# Designing a minibinder against a bacterial DNA polymerase

The target, a bacterial DNA-directed DNA polymerase or a portion of one: MDPSDPEQNVSTAPHRKIIHIDMDAFYASVEQRDNSDLCGKPVAVGGSAERGVVAAASYEARKFAVRSAMPSVTAKRQCPELIFVKPRFEVYKAISRQIRDIFAEHTPIIEPLSLDEAYLDVTENLQDIPLARDIALRIREKIKAETGLNASARARPGPR

The starting binder, 63 residues long: RRRRRARADEEDLMFVKKLLRKVLRYFRENYGESSDSRAIRFFRSFLDENYGDDADEILRRVQ

Modelled complex:
Amino acid sequence: MDPSDPEQNVSTAPHRKIIHIDMDAFYASVEQRDNSDLCGKPVAVGGSAERGVVAAASYEARKFAVRSAMPSVTAKRQCPELIFVKPRFEVYKAISRQIRDIFAEHTPIIEPLSLDEAYLDVTENLQDIPLARDIALRIREKIKAETGLNASARARPGPR
Amino acid sequence: RRRRRARADEEDLMFVKKLLRKVLRYFRENYGESSDSRAIRFFRSFLDENYGDDADEILRRVQ
């Protein structure tokens, strides 16, 4: 550390290595993992009643423009074969904790944004892996290996 | 019967707050700027189904 030169060349100096992680269609993919009858089908997690809301939509449902926050009646109109499942929040929380344990193998600096999304500061990572993209790949692979679920992970310049 | 309210409550609130923001945005975009009370009434039904008696407290805390 050199306090005499704090801002000598900030425009070209590396700052932080940040990885943005989010789980792909998290709640819906969990339900498809745990019930093979739902695999490959348009699934919405949330209420199925006329006053319900889609909490998450599978990739198949998204092809019919079904998305999070959509009223269930609207989602059903756009995708008549849409299958509604009730959320299992304790399962999602347990998986979220499992995923955060994977993050912790690489960095103690974890900023969770939701159960399925986080920023990781890997500037000084715990595995001595020099490239953030390689850390992101390892995290994504371990998530898949341990949970069977897909994540998107990308290296970003800080600060978010 | 044991409850871990503090930890579960924070994770629940994080999820609920994010979903409510999306619901409000969806309703404003599709039904106009005066739709917030309608959106909250609609969202309350979701909370009732998924959180039961805790729904009122959760809704108060995320607004």
């Amino acid at each position: 550390m050199d306090p005499s030169d704090p801002e000598q060349n900030v425009s070209t100096a590396p700052h932080r290595k940040i990885i943005h992680i989010d789980m792909d269609a998290f709640y819906a993919s969990v339900e498809q993992r745990d019930n093979s009858d739902l695999c490959g089908k348009p699934v919405a997690v949330g209420g199925s009643a006329e006053r319900g809301v889609v909490a998450a939509a599978s990739y198949e449902a998204r092809k019919f423009a079904v998305r999070s926050a959509m009223p269930s009646v609207t989602a059903k109109r756009q995708c008549p074969e849409l299958i509604f499942v009730k959320p299992r929040f304790e399962v999602y929380k347990a998986i979220s904790r499992q995923i955060r344990d994977i993050f912790a193998e690489h960095t103690p600096i974890i900023e969770p944004l939701s159960l399925d999304e986080a920023y990781l500061d890997v500037t000084e990572n715990l595995q001595d892996i020099p490239l953030a993209r390689d850390i992101a790949l390892r995290i994504r692979e371990k998530i898949k290996a341990e949970t069977g679920l897909n994540a998107s992970a990308r290296a970003r310049p800080g600060p978010r | 019967r044991r409850r871990r309210r503090a930890r579960a409550d924070e994770e629940d609130l994080m999820f609920v707050k994010k979903l409510l923001r999306k619901v409000l945005r969806y309703f404003r975009e599709n039904y106009g700027e005066s739709s917030d009370s309608r959106a909250i009434r609609f969202f309350r039904s979701f909370l009732d189904e998924n959180y039961g008696d805790d729904a009122d407290e959760i809704l108060r805390r995320v607004q």

The site combines nonpolar target residues, including V53, A55, P71 and F89, with charged ones, including R51, K93, R100 and E117. The binder meets it with helices 1 and 2. Nothing here comes from an experiment: structures and changes in binding are all computed.

Each mutant is built from and compared with the parent sequence, meaning the best design so far. Mutations always refer to the binder and carry forward only where stated.

## 1. D12L/F15N/K22Y/E49W

D12 forms a salt bridge with target K93, and F15 rests against target Y27 and F89. K22 grazes target S68 and A69, and E49 grazes target G47. For this mutant, we'd expect far weaker binding. No reliable pose emerges; losing both a charge pair and an aromatic contact may explain why.

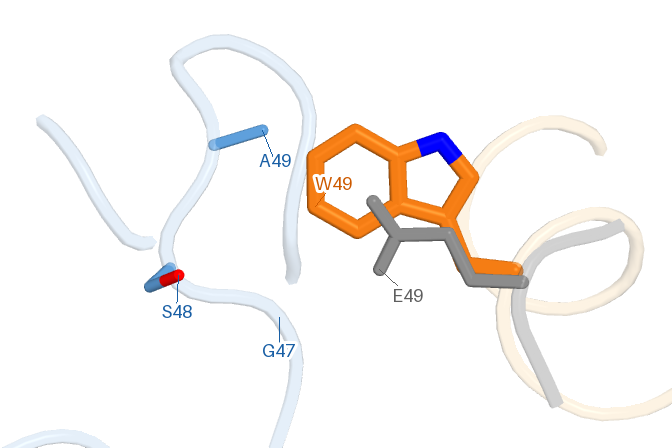
E49W overlaid on the earlier pose, with the old side chain gray, the new one orange, and target G47, S48 and A49 blue. In every panel, a dashed line is a polar contact in that particular model; the text follows the consensus of the predictions, so the two can differ.

## 2. L19D

L19, in helix 1, sits against target A55. Predicted affinity following L19D turns out much lower, with no dependable placement of the binder. Burying a carboxylate against a methyl group probably strips away its water without supplying a polar partner.

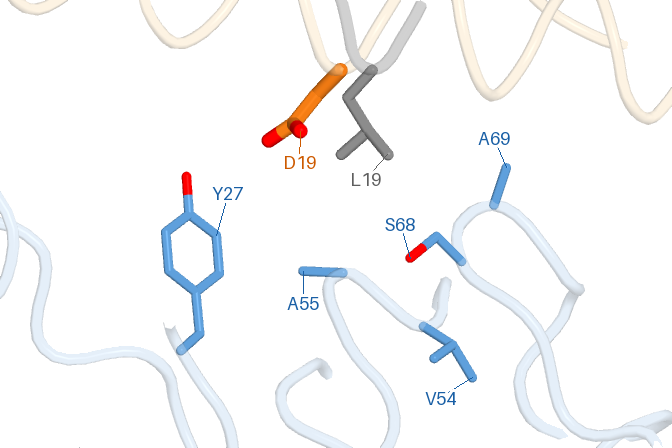
L19D with target Y27, V54, A55, S68 and A69.

## 3. M14R

M14, in helix 1, contacts target L113 and S114. The computed verdict on M14R is improved binding. Arginine still touches target L113, and binder F46 gains contact with target G46. The new charge lies near target R100, which should repel it, so the contacts explain the gain only partly. M14R joins the parent sequence.

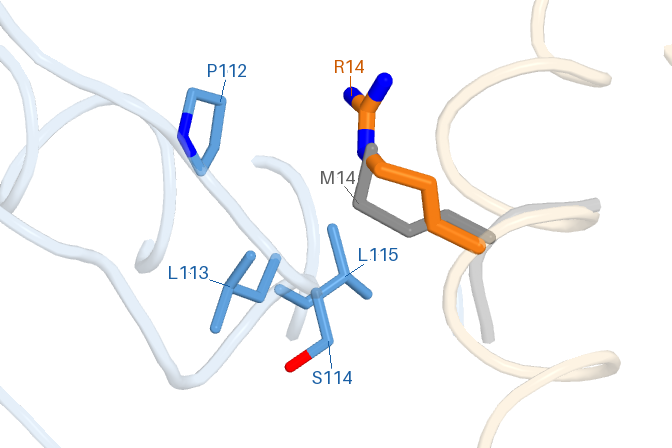
M14R with target P112, L113, S114 and L115.

## 4. E57D

E57, in helix 3, has no lasting contact with the target. Incorporating E57D should leave predicted affinity about the same. Aspartate also stays clear of the target, and binder F15 loses its contact with target A55 at no apparent cost.

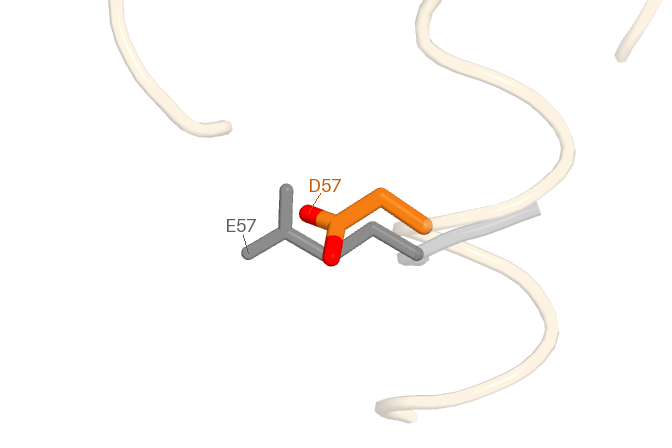
E57D, with no target residue near enough to draw.

## 5. R3S

R3 lies in a loop and does not steadily engage the target. The modelled complex bearing R3S is likely about as tight as with the parent sequence. Serine finds no partner either, suggesting that this position contributes little.

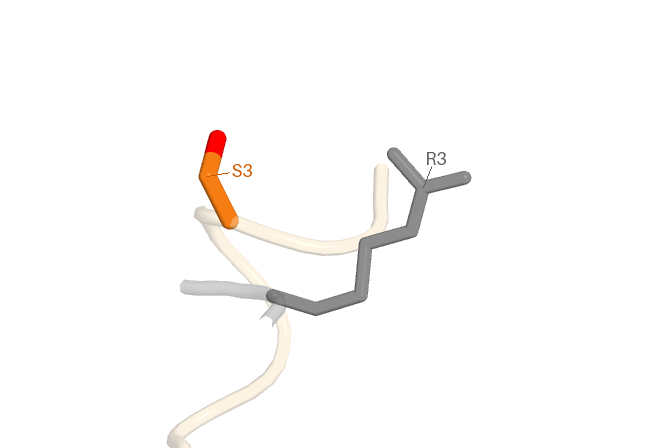
R3S, with the old binder overlaid on the new pose and no target residue nearby.

## 6. F15K/N30R/Y31H/F42W

F15 nestles against target Y27, A55 and F89, and F42 against target P71. N30 brushes target R67, while Y31 brushes target P71 and T74. We'd expect this mutant to bind far more weakly. Its pose is uncertain. Putting a charge among F15's nonpolar partners is one plausible cause.

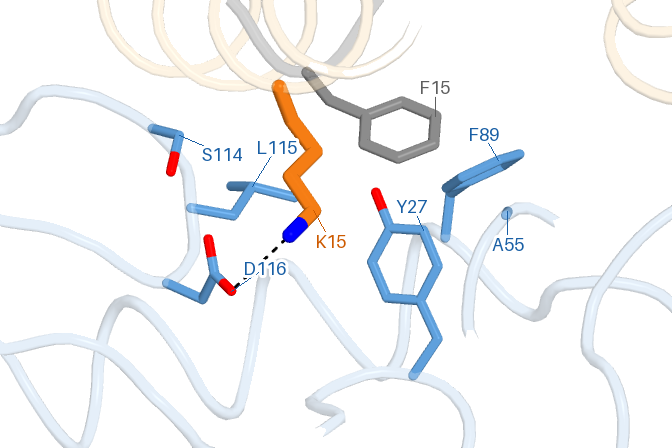
F15K with target Y27, A55, F89, S114, L115 and D116.

## 7. F15H/Y26M/F46L/Y51F

In helix 1, F15 meets target Y27, A55 and F89, and Y26 meets target M70 and P71. In helix 2, F46 covers target G46, V53 and A55, and Y51 touches target F89. Computed affinity turns out far lower, and no convincing pose appears. Reshaping several aromatic contacts together probably spoils the fit.

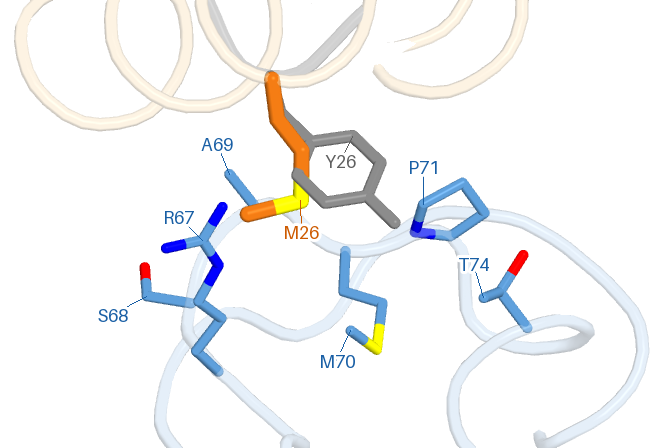
Y26M overlaid on the earlier pose, with target R67, S68, A69, M70, P71 and T74.

## 8. F15V/Y26M/F46H/Y51W

The same aromatic residues change, which together cover the target from P71 across A55 to F89. The predicted verdict is greatly reduced binding, again without a settled pose. Valine may lack the reach of F15, and histidine may be too polar to replace F46, but their effects cannot be separated.

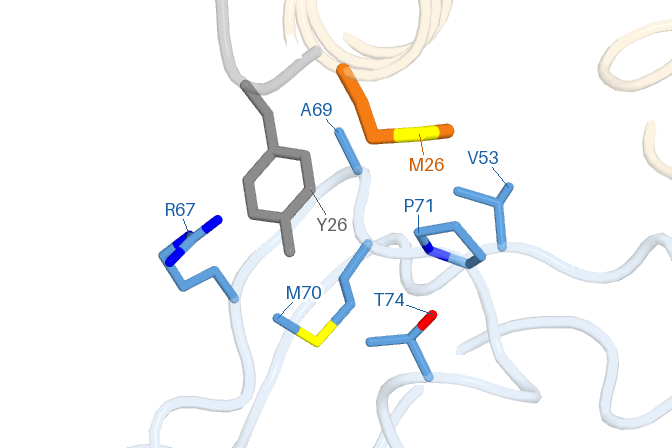
Y26M with target V53, R67, A69, M70, P71 and T74.

## 9. N50W

N50, in helix 2, lies against target P87 and F89. Incorporating N50W is predicted to reduce affinity sharply. Tryptophan touches the same residues, so the contacts do not explain the loss. Its bulk may be hard to accommodate.

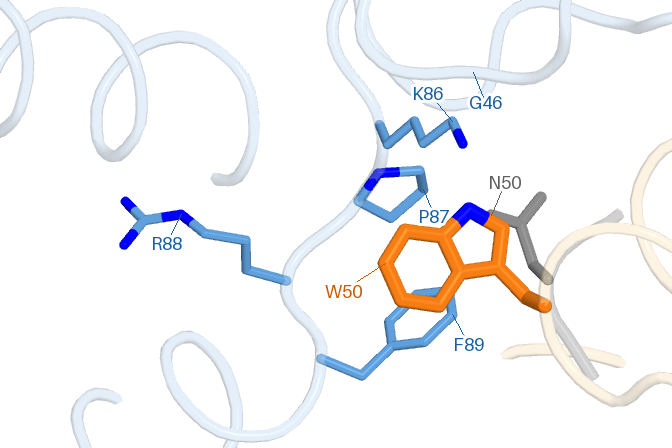
N50W with target G46, K86, P87, R88 and F89.

## 10. L19S/K22N/F42Y/F46R

L19 and F46 share target A55, with F46 also reaching target G46 and V53. K22 skims target S68 and A69, and F42 contacts target P71. The modelled complex is likely much looser, and its geometry is unresolved. Serine and arginine plausibly make poor replacements for the hydrophobic cover over target A55.

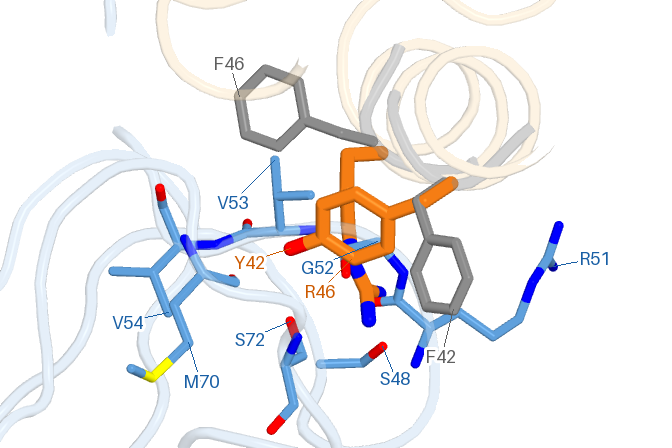
F46R and F42Y overlaid on the earlier pose, with target S48, R51, G52, V53, V54, M70 and S72.

## 11. R14K/L19D/V23L/F46L

R14 touches target L113 near target R100, V23 meets target V53 and A69, and L19 and F46 converge on target A55. We'd expect far weaker binding from this mutant, which has no trustworthy pose. L19D, already damaging alone, could be enough to account for that.

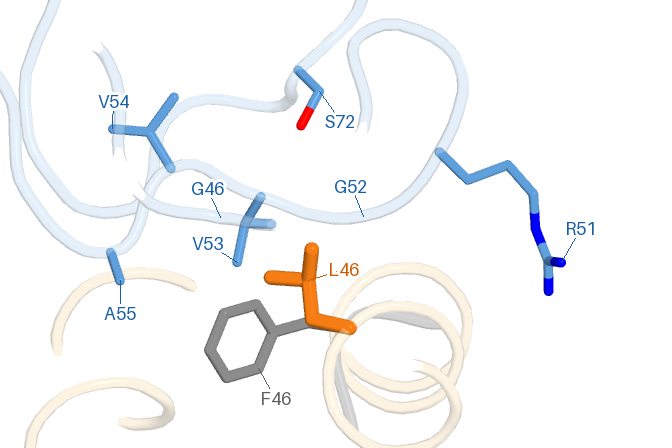
F46L overlaid on the earlier pose, with target G46, R51, G52, V53, V54, A55 and S72.

## 12. F42Y

F42, in helix 2, leans on target P71. Predicted affinity following F42Y turns out essentially unchanged. Tyrosine keeps that contact, suggesting that the ring does the packing and the added hydroxyl is tolerated.

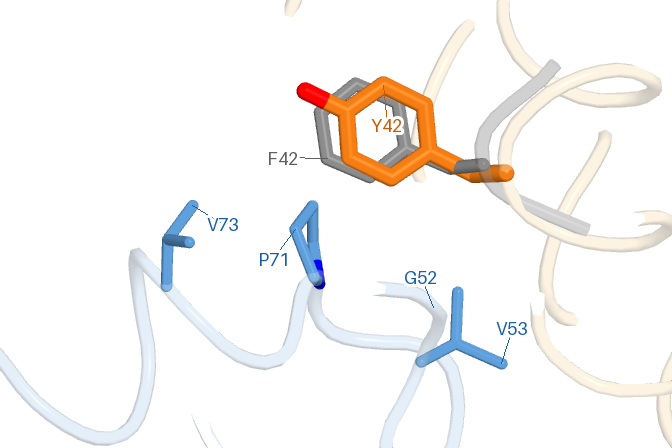
F42Y with target G52, V53, P71 and V73.

## 13. F15K

F15 sets its ring among target Y27, A55 and F89. The computed verdict on F15K is severely reduced binding. Lysine keeps only Y27 of those partners and forms a salt bridge with target D116, while binder K18 loses its own bridge to that residue. Exchanging one charge pair for another apparently cannot repay the lost aromatic packing.

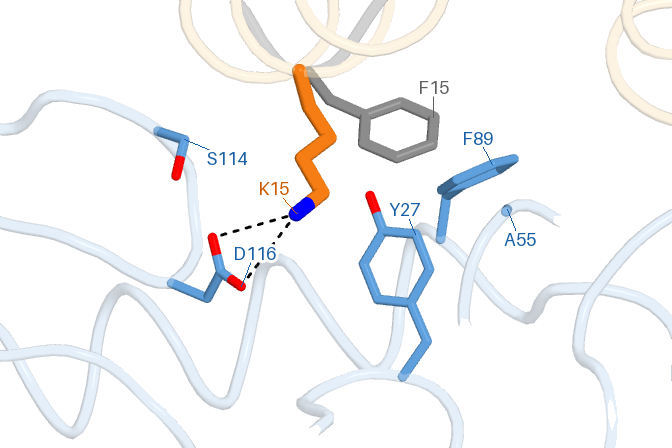
F15K with target Y27, A55, F89, S114 and D116.

## 14. E11Y/R14L/Y31M/F46L

E11 pairs with target R100 and touches target K93 and L115, while R14 meets target L113. Y31 grazes target P71 and T74, and F46 covers target G46, V53 and A55. Incorporating these mutations is expected to reduce affinity greatly. No clear pose results. Losing the E11 salt bridge and the F46 ring may both contribute.

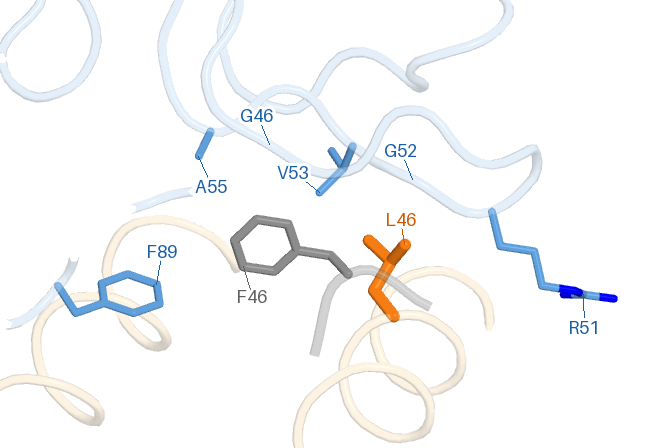
F46L with target G46, R51, G52, V53, A55 and F89.

## 15. D48W

D48, in helix 2, makes only glancing contact with target R51. The modelled complex bearing D48W is likely looser than with the parent sequence. Tryptophan makes no persistent contact. Perhaps the aspartate attracts the arginine even without a salt bridge.

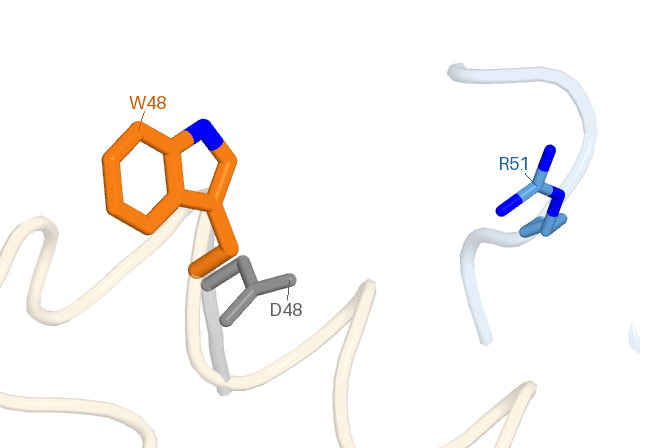
D48W with target R51.

## 16. K22V

K22, in helix 1, only just reaches target S68 and A69. For K22V, we'd expect much weaker binding, and the binder cannot be placed reliably. Such light contacts do not explain so large a loss. Valine branches close to the backbone and may destabilize the helix.

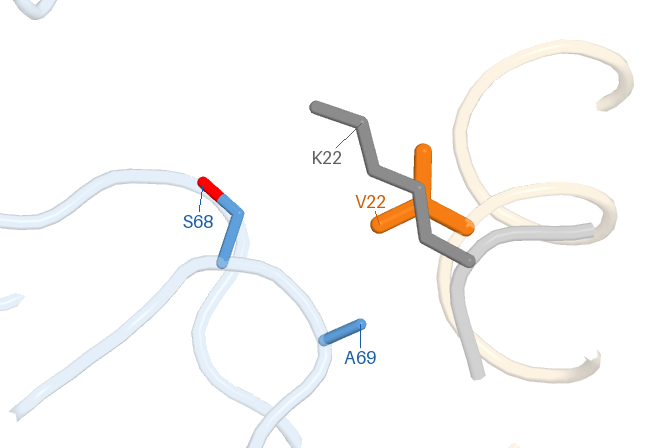
K22V with target S68 and A69.

## 17. V23L/F42K/F46Y/N50Q

V23 and F46 both contact target V53, F42 meets target P71, and N50 meets target P87 and F89. Predicted affinity turns out far lower, with no well-defined pose. Added bulk and polarity may disrupt this largely nonpolar surface, though no single mutation can be blamed.

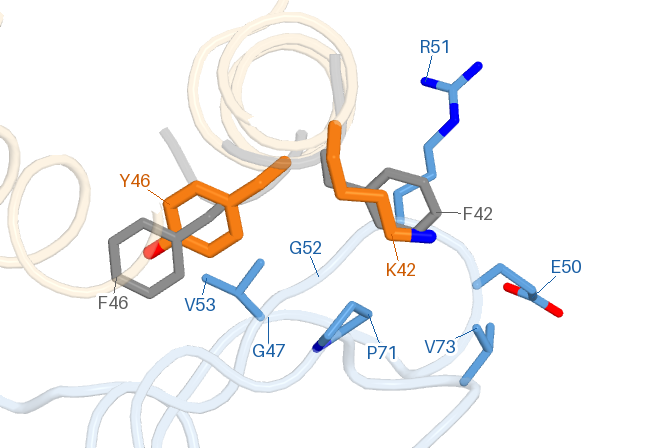
F46Y and F42K with target G47, E50, R51, G52, V53, P71 and V73.

## 18. F42M

F42 lays its ring against target P71. The computed verdict on F42M is roughly unchanged binding. Methionine keeps that partner and adds target G52 and V53. A flexible nonpolar chain apparently serves as well as a ring here, and extra contacts need not bring a gain.

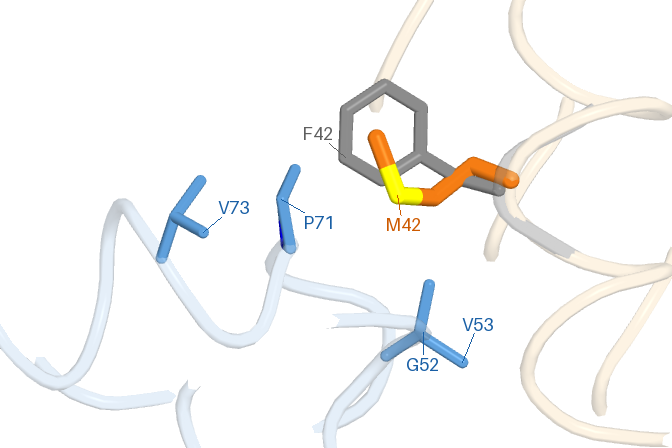
F42M with target G52, V53, P71 and V73.

## 19. R5Y/A6Q/S45D/E49D

Loop residues R5 and A6 have no stable target partners. In helix 2, S45 touches target R51, and E49 hydrogen-bonds to target S48. Incorporating these mutations is predicted to boost affinity. D45 keeps its contact with target R51, and both D45 and D49 form salt bridges to it, while Y5 and Q6 remain unengaged. The new charge pairs are the likeliest explanation, although no mutant isolates them. All four mutations carry forward.

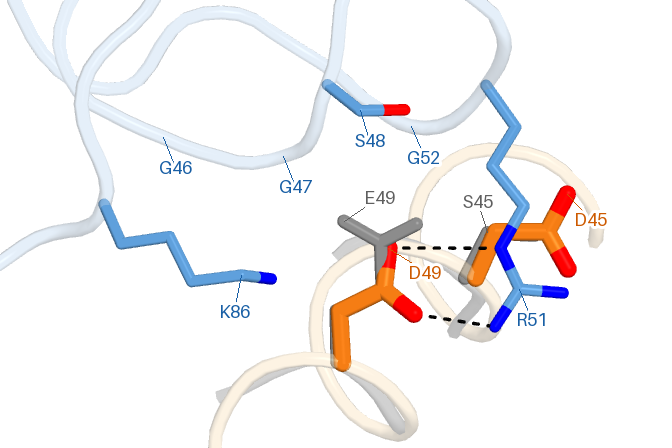
E49D and S45D with target G46, G47, S48, R51, G52 and K86.

## What this target wants from a binder

The best design carries R5Y/A6Q/M14R/S45D/E49D. It is predicted to bind far better than the starting binder, and its interface is modelled with confidence.

Its sequence: RRRRYQRADEEDLRFVKKLLRKVLRYFRENYGESSDSRAIRFFRDFLDDNYGDDADEILRRVQ

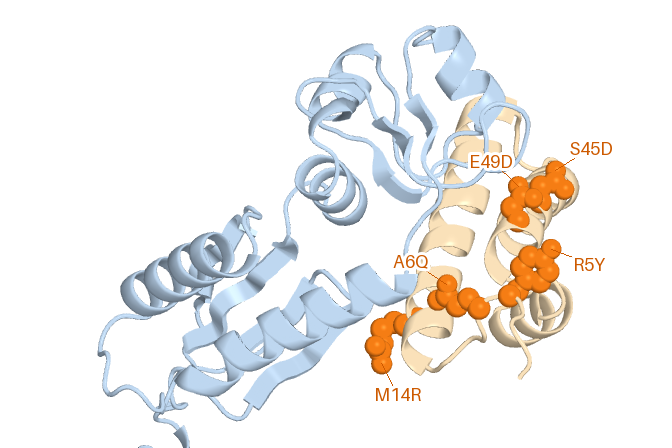
The final complex, with the target pale blue, the binder pale orange, and side chains that differ from the start as orange spheres.

The predictions favor a nonpolar center. Binder F15 supplies an aromatic ring for target Y27, A55 and F89, and binder L19 supplies a hydrophobic chain for target A55. Binder V23, Y26, F27, F46 and Y51 extend this surface, though none is mutated alone. Binder position 42 is more permissive, accepting phenylalanine, tyrosine or methionine against target P71.

Around that center, the predictions favor complementary charges. Binder D9 and D12 pair with target K93, binder E11 with target R100, binder K18 with target E117, and binder D45 and D49 with target R51. Binder position 14 is an exception, preferring arginine to methionine despite a positive neighbor.

In the binder, the predictions argue against lysine at 15, aspartate at 19, valine at 22, tryptophan at 48 or 50, and replacing several central packing residues at once.